Scientist: The surface this antibody Fv covers is a patch of helices and neighbouring loops on 4a-hydroxytetrahydrobiopterin dehydratase from Cytophagia.

The target is MMWETKENKLYKKFKFADFTQAIKFINQIAELANLVNHHPSILNNYNVVEIWLCTHDDNNQITAKDHELANMINEIK

The starting binder is VH: QVQLQESGPGLVKPSETLSLTCAVSGYSIDRKYRAGWIRQPPGKGLEWIGSIYGLERTNYNPSLKSRVTISVDTSKNQFSLKLSSVTAADTAVYYCAGRDLENYYEENWGQGTLVTVSS VL: QSVLTQPPSVSAAPGQKVTISCSGSSSNIGFPAVSWYQQLPGTAPKKLIYDNSKRLSGIPDRFSGSKSGTSATLGITGLQTGDEADYYCGTLDSKNRWVFGGGTKLEIK

Colleague: Numbering is sequential along each chain. Binder residues carry VH or VL, and all others are the target's. Structures and binding outcomes alike are computed, with nothing measured.

Scientist: The first trial combines VH R31E, VL I29R and VL L92Q. VH R31 rests on L35, VL L92 on E68, and VL I29 makes no lasting contact. The predicted effect?

Colleague: Positive, making this the incumbent. VH E31 keeps L35, VL R29 reaches M2, and VL Q92 adds a hydrogen bond to N71. Elsewhere, VH R57 pairs with the target's E31 and VH N59 bonds to E75. The added polar contacts may explain the shared gain.

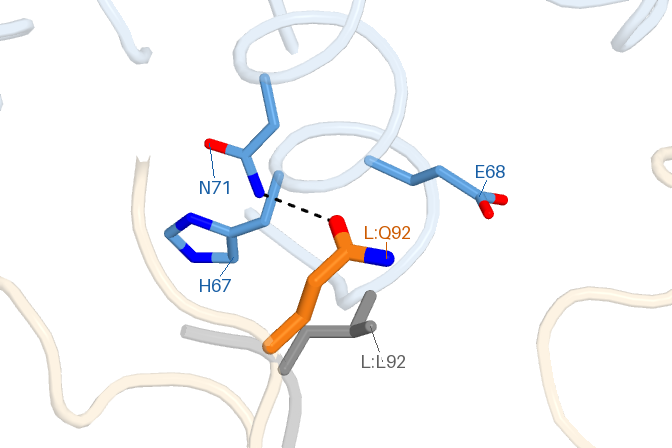
VL L92Q is shown near H67, E68 and N71, with the old side chain gray, the new orange and target residues blue. These views use one predicted model apiece and draw its polar contacts as dashes; the discussion ignores those that don't recur across predictions.

Scientist: Is predicted binding better or worse after VH Y33S and VH E107D? Neither original residue holds the target.

Colleague: Worse. Nor do the replacements, yet hydrogen bonds to E75 and the VH R99 salt bridge with E68 disappear. The originals may support the loops indirectly.

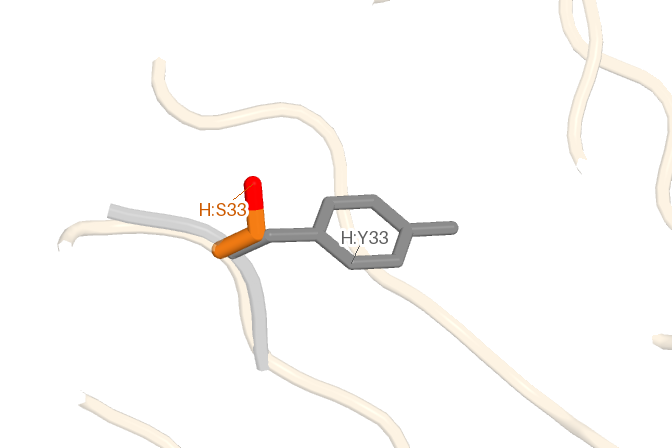
VH Y33S is shown with the old binder laid onto the new pose and no target residue close enough to draw.

Scientist: Any benefit from VH A35F, VL R29T and VL Q92L? VH A35 is out of contact, VL R29 touches M2, and VL Q92 meets E68 and N71.

Colleague: None, a predicted liability. The M2 contact and that N71 bond go, as do links to E31 and E75. VH F35 touches no target residue, but its bulk may disturb the loops.

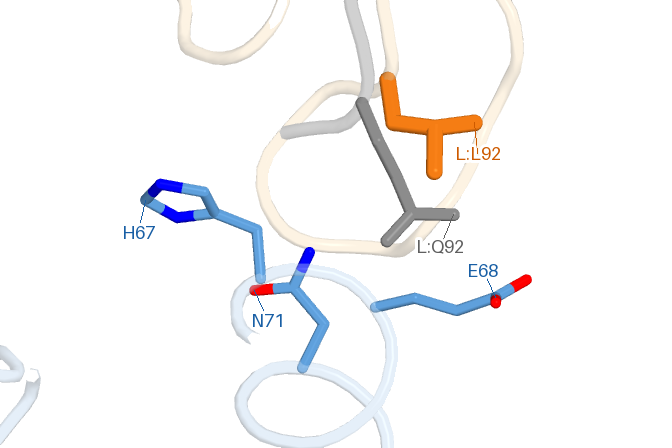
VL Q92L is shown near H67, E68 and N71.

Scientist: What is the effect of VL S94D and VL W98L? The serine makes a backbone hydrogen bond to N74, and the tryptophan has no steady partner.

Colleague: Neutral in the prediction, so the incumbent stays. VL D94 only grazes N71 and VL L98 stays clear. VL N96 gains bonds to E68 and N71, perhaps offsetting losses at L35, E31 and E75.

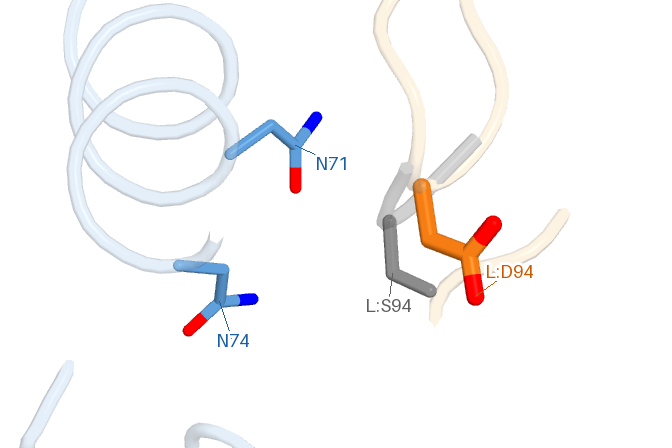
VL S94D is shown near N71 and N74.

Scientist: Better or worse with VH N59H, VH Y104W and VL D51S? VH N59 bonds to E75, and VH Y104 lies across T63, A64 and K65. VL D51 touches T63 and bonds to the A64 backbone, close to the like-charged D58.

Colleague: Far worse, as modelled. The binder has no reliable placement, so new contacts can't be read. Disturbing the T63–A64 stretch from both chains may be responsible.

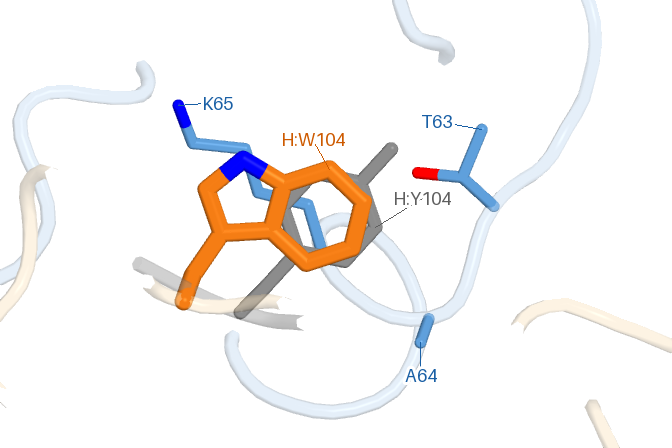
VH Y104W is shown by T63, A64 and K65, with the variant laid onto the earlier pose.

Scientist: Any benefit from VH N59I, VH R99N and VL K95R? VH N59 bonds to E75, VL K95 just brushes it, and VH R99 pairs with E68.

Colleague: No, a predicted loss. VL R95 forms a salt bridge with E75, but both VH positions lose their partners and the binder shifts. One new charge pair apparently can't compensate.

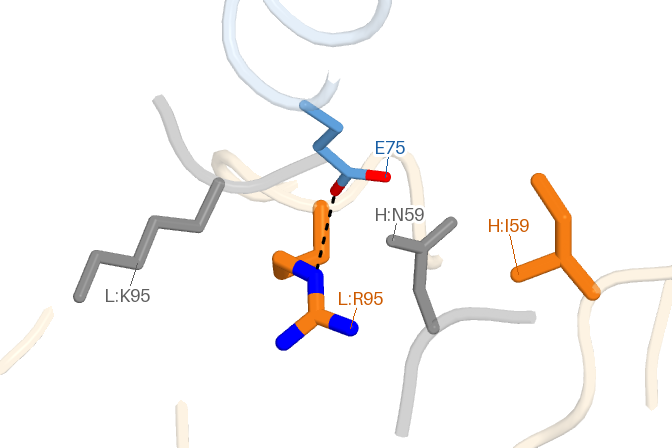
VL K95R and VH N59I are shown near E75.

Scientist: And the effect of VH K32W, VH E102N and VH Y104S? The originals contact L35, N37 and the T63–K65 stretch, respectively.

Colleague: Negative, computationally, with a shifted pose. VH W32 moves to N37, VH N102 keeps a hydrogen bond there, and VH S104 bonds only to K65. Serine probably can't replace the ring's broad coverage.

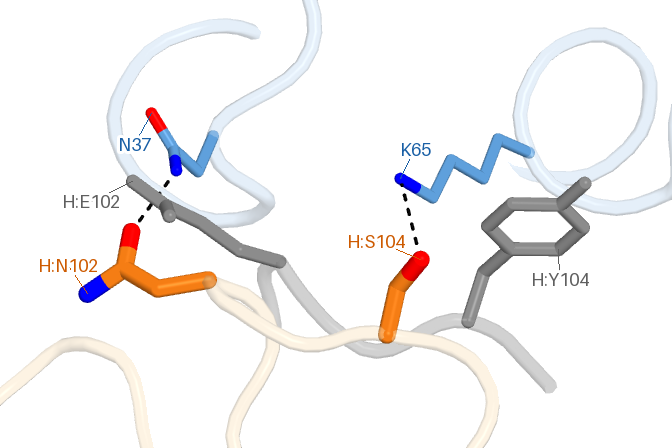
VH Y104S and VH E102N are shown near N37 and K65, with the old binder laid onto the new pose.

Scientist: Better or worse with VH R34L, VL S94D and VL W98L? VH R34 forms a salt bridge with E68, VL S94 bonds to N74, and VL W98 is out of contact.

Colleague: Better in the prediction, and all three enter the incumbent. VH L34 scarcely reaches E68, but VL Q92 and VL N96 now hydrogen-bond to that glutamate, and VL K95 pairs with E75. The VL substitutions alone were neutral, which points to VH R34L. With VH R99 already serving E68, another arginine may crowd the site.

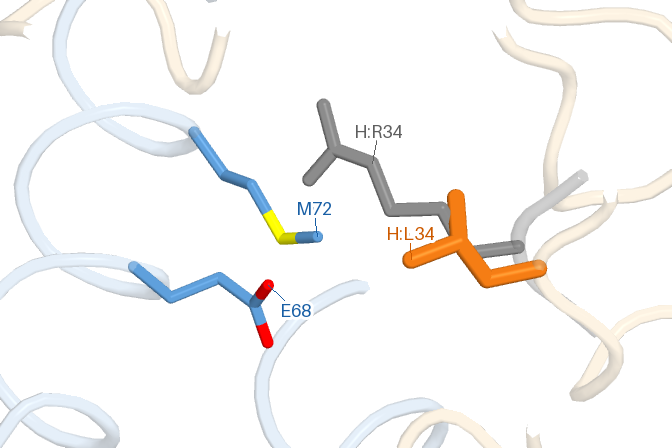
VH R34L is shown near E68 and M72.

Scientist: Any benefit from VH K32H, VH Y53L and VL R29E? VH K32 touches L35, VH Y53 spans L35 and M72, and VL R29 currently lacks a partner.

Colleague: None, they're predicted to hurt. VH H32 adds a bond to the L35 backbone and VL E29 stays unengaged. VH L53 loses M72, while VH E31 and VH L101 leave L35. Thinner hydrophobic coverage is a plausible cause.

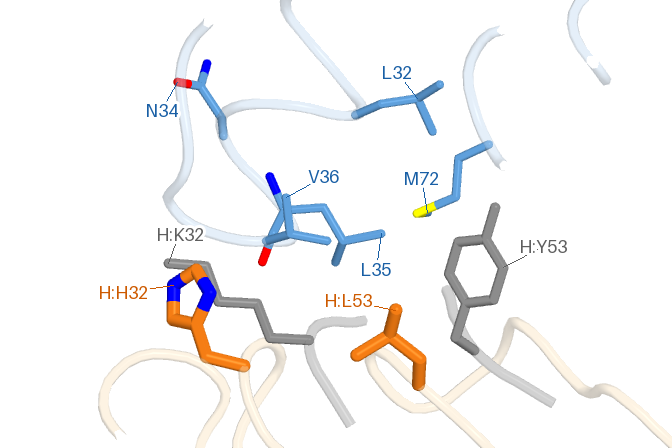
VH Y53L and VH K32H are shown near L32, N34, L35, V36 and M72.

Scientist: What is the effect of VH R57F and VH L101K? The arginine pairs with the target's E31, and the leucine sits against L35 and V36.

Colleague: Strongly negative, as computed. The pose moves, VH F57 settles on L35, and VH K101 keeps V36 while pairing with E68. Losing the E31 bridge and bringing charge onto a greasy patch could both be costly.

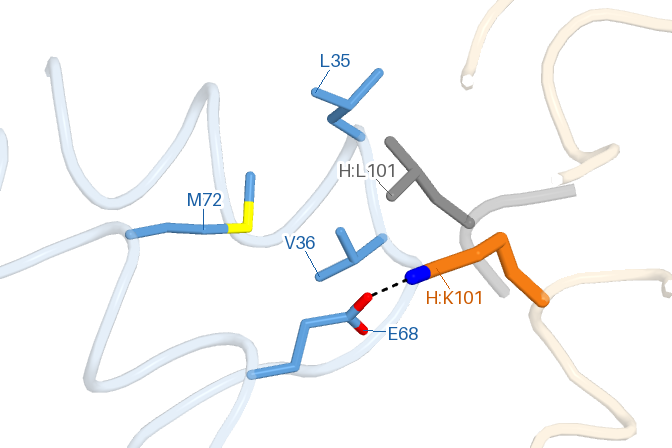
VH L101K is shown near L35, V36, E68 and M72.

Scientist: Better or worse after VH K32V, VH Y104T and VL D93Q? The originals meet L35, the T63–K65 stretch and, through backbone, N71.

Colleague: Much worse, by prediction, with no trustworthy pose. Losing the tyrosine is a suspect again, though nothing isolates it.

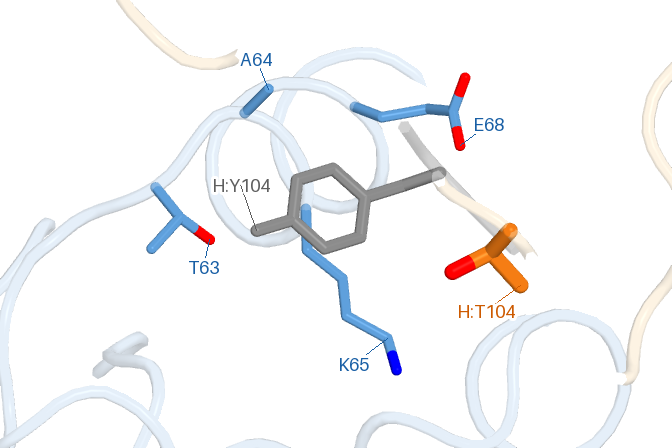
VH Y104T is shown by T63, A64, K65 and E68, with the variant laid onto the earlier pose.

Scientist: Any benefit from VH N103D, VL P32S and VL Q92L? VH N103 has no steady contact, VL P32 touches H67, and VL Q92 bonds to E68.

Colleague: No predicted benefit or harm, so the incumbent stands. VH D103 stays free, VL S32 keeps H67, VL L92 hardly meets E68, and VL R29 finds W3. The glutamine's bond seems dispensable here.

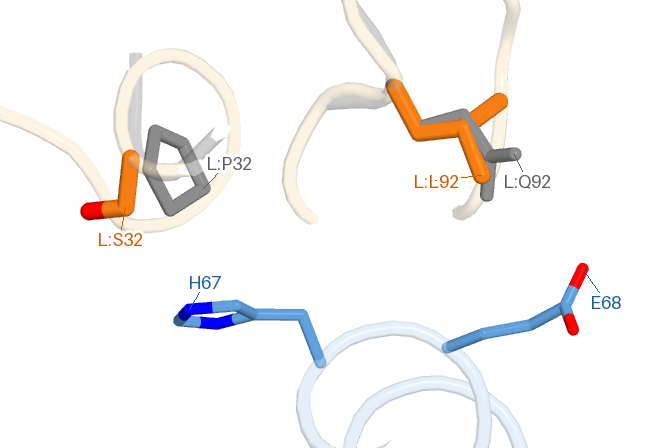
VL P32S and VL Q92L are shown near H67 and E68.

Scientist: And the effect of VH A35V and VH D100K, where neither original engages the target?

Colleague: Positive in the prediction, and both join the incumbent. Neither replacement engages it either, and VH K32 and VH Y53 lose L35, so contacts don't explain this. Loop support or a more positive charge facing an acidic surface might.

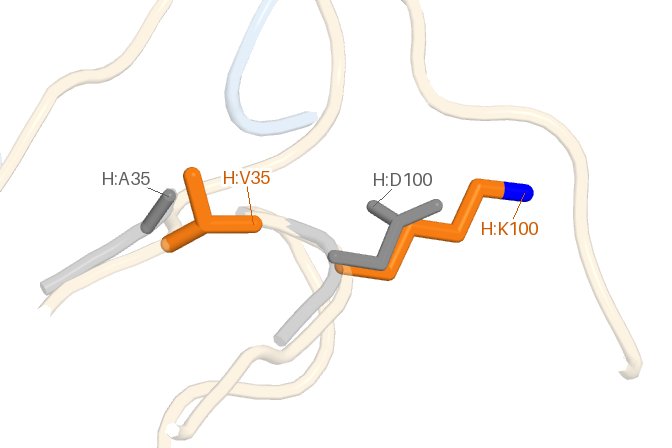
VH A35V and VH D100K are shown with no target residue close enough to draw.

Scientist: Better or worse with VH R57L, VL P32L and VL D51Y? The originals contact the target's E31, H67 and the T63–A64 pair, respectively.

Colleague: Far worse, as modelled, and the binder's position is uncertain. Leucine can't keep the salt bridge, and tyrosine may be too bulky beside T63.

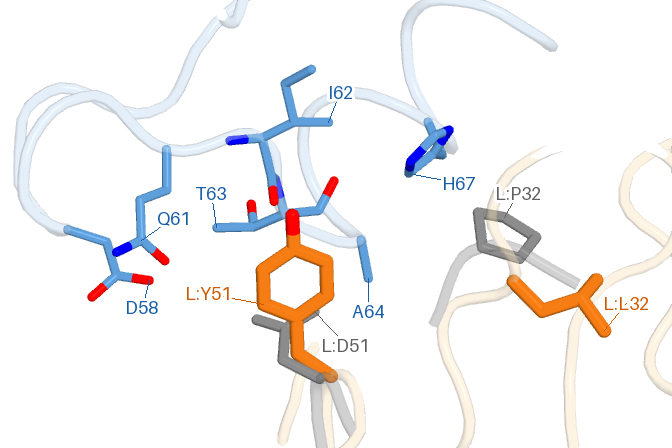
VL D51Y and VL P32L are shown by D58, Q61, I62, T63, A64 and H67, with the variant laid onto the earlier pose.

Scientist: Any benefit from VH E102L and VL P32L? The glutamate hydrogen-bonds to N37, and the proline touches H67.

Colleague: None, another predicted liability. VL L32 keeps H67, while VH L102 leaves N37 for V36, H38, K65 and E68. VH L101 loses L35 and VL K95 loses E75, so the new packing may displace more useful contacts.

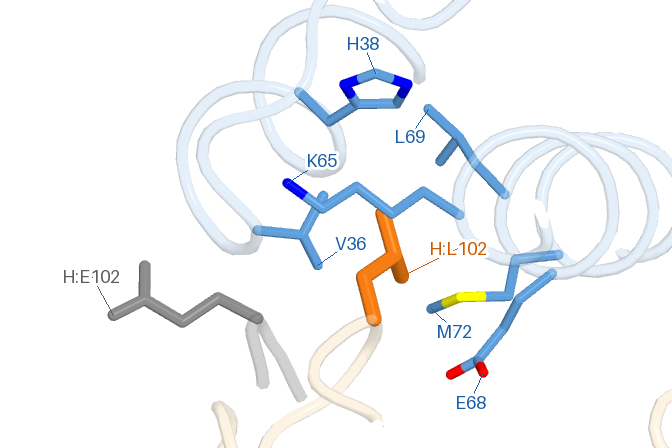
VH E102L is shown near V36, H38, K65, E68, L69 and M72, with the old binder laid onto the new pose.

Scientist: What is the effect of VH L101I, VH Y104L and VL N96L? VH L101 covers L35 and V36, VH Y104 covers T63 to K65, and VL N96 bonds to N71 and the E68 backbone.

Colleague: Strongly negative, computationally. VH I101 keeps its partners, but VH L104 loses T63. VL L96 lies against N71 and M72 without the hydrogen bonds, and the E75 bridge goes. Hydrophobic contact seems a poor substitute for those polar links.

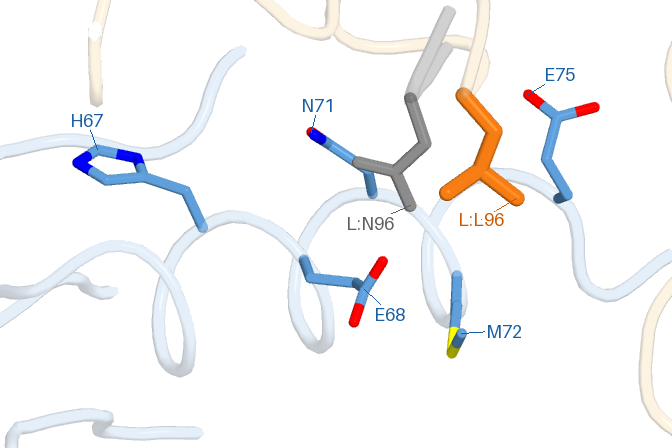
VL N96L is shown near H67, E68, N71, M72 and E75.

Scientist: Which design is best overall?

Colleague: The incumbent carrying VH R31E, R34L, A35V and D100K with VL I29R, L92Q, S94D and W98L. Its modelled interface is confident, and its predicted binding is far better than the start's.

Its sequence is VH: QVQLQESGPGLVKPSETLSLTCAVSGYSIDEKYLVGWIRQPPGKGLEWIGSIYGLERTNYNPSLKSRVTISVDTSKNQFSLKLSSVTAADTAVYYCAGRKLENYYEENWGQGTLVTVSS VL: QSVLTQPPSVSAAPGQKVTISCSGSSSNRGFPAVSWYQQLPGTAPKKLIYDNSKRLSGIPDRFSGSKSGTSATLGITGLQTGDEADYYCGTQDDKNRLVFGGGTKLEIK

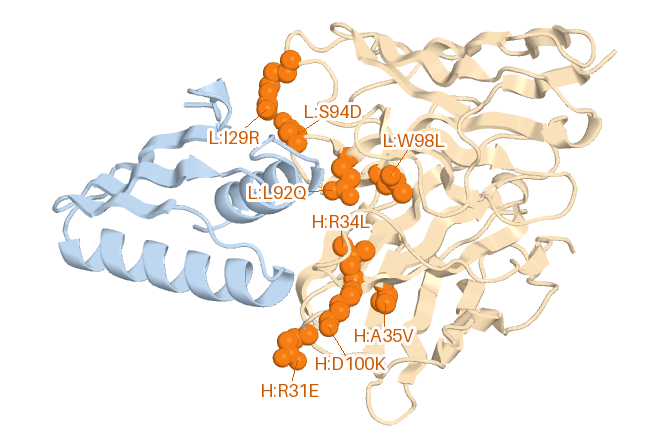
The final complex is shown with the target pale blue, the binder pale orange and side chains that differ from the start as orange spheres.

Scientist: So what does this target want?

Colleague: The predictions favor hydrophobic cover from VH L101 on L35 and V36, with aromatic rings from VH Y53 on M72 and VH Y104 across T63 to K65. They favor positive partners for the acids: VH R57 for E31, VH R99 for E68, VL K54 for D58 and VL K95 for E75. Hydrogen bonds complete the interface, from VH E102 to N37, VL D51 to A64, and VL N96 to E68 and N71.

Most substitutions come in groups, so individual preferences are tentative. Still, the predictions favor leucine over arginine at VH 34, and avoiding charge at VH 101, replacement of VH Y104, and hydrophobic residues in place of those polar anchors.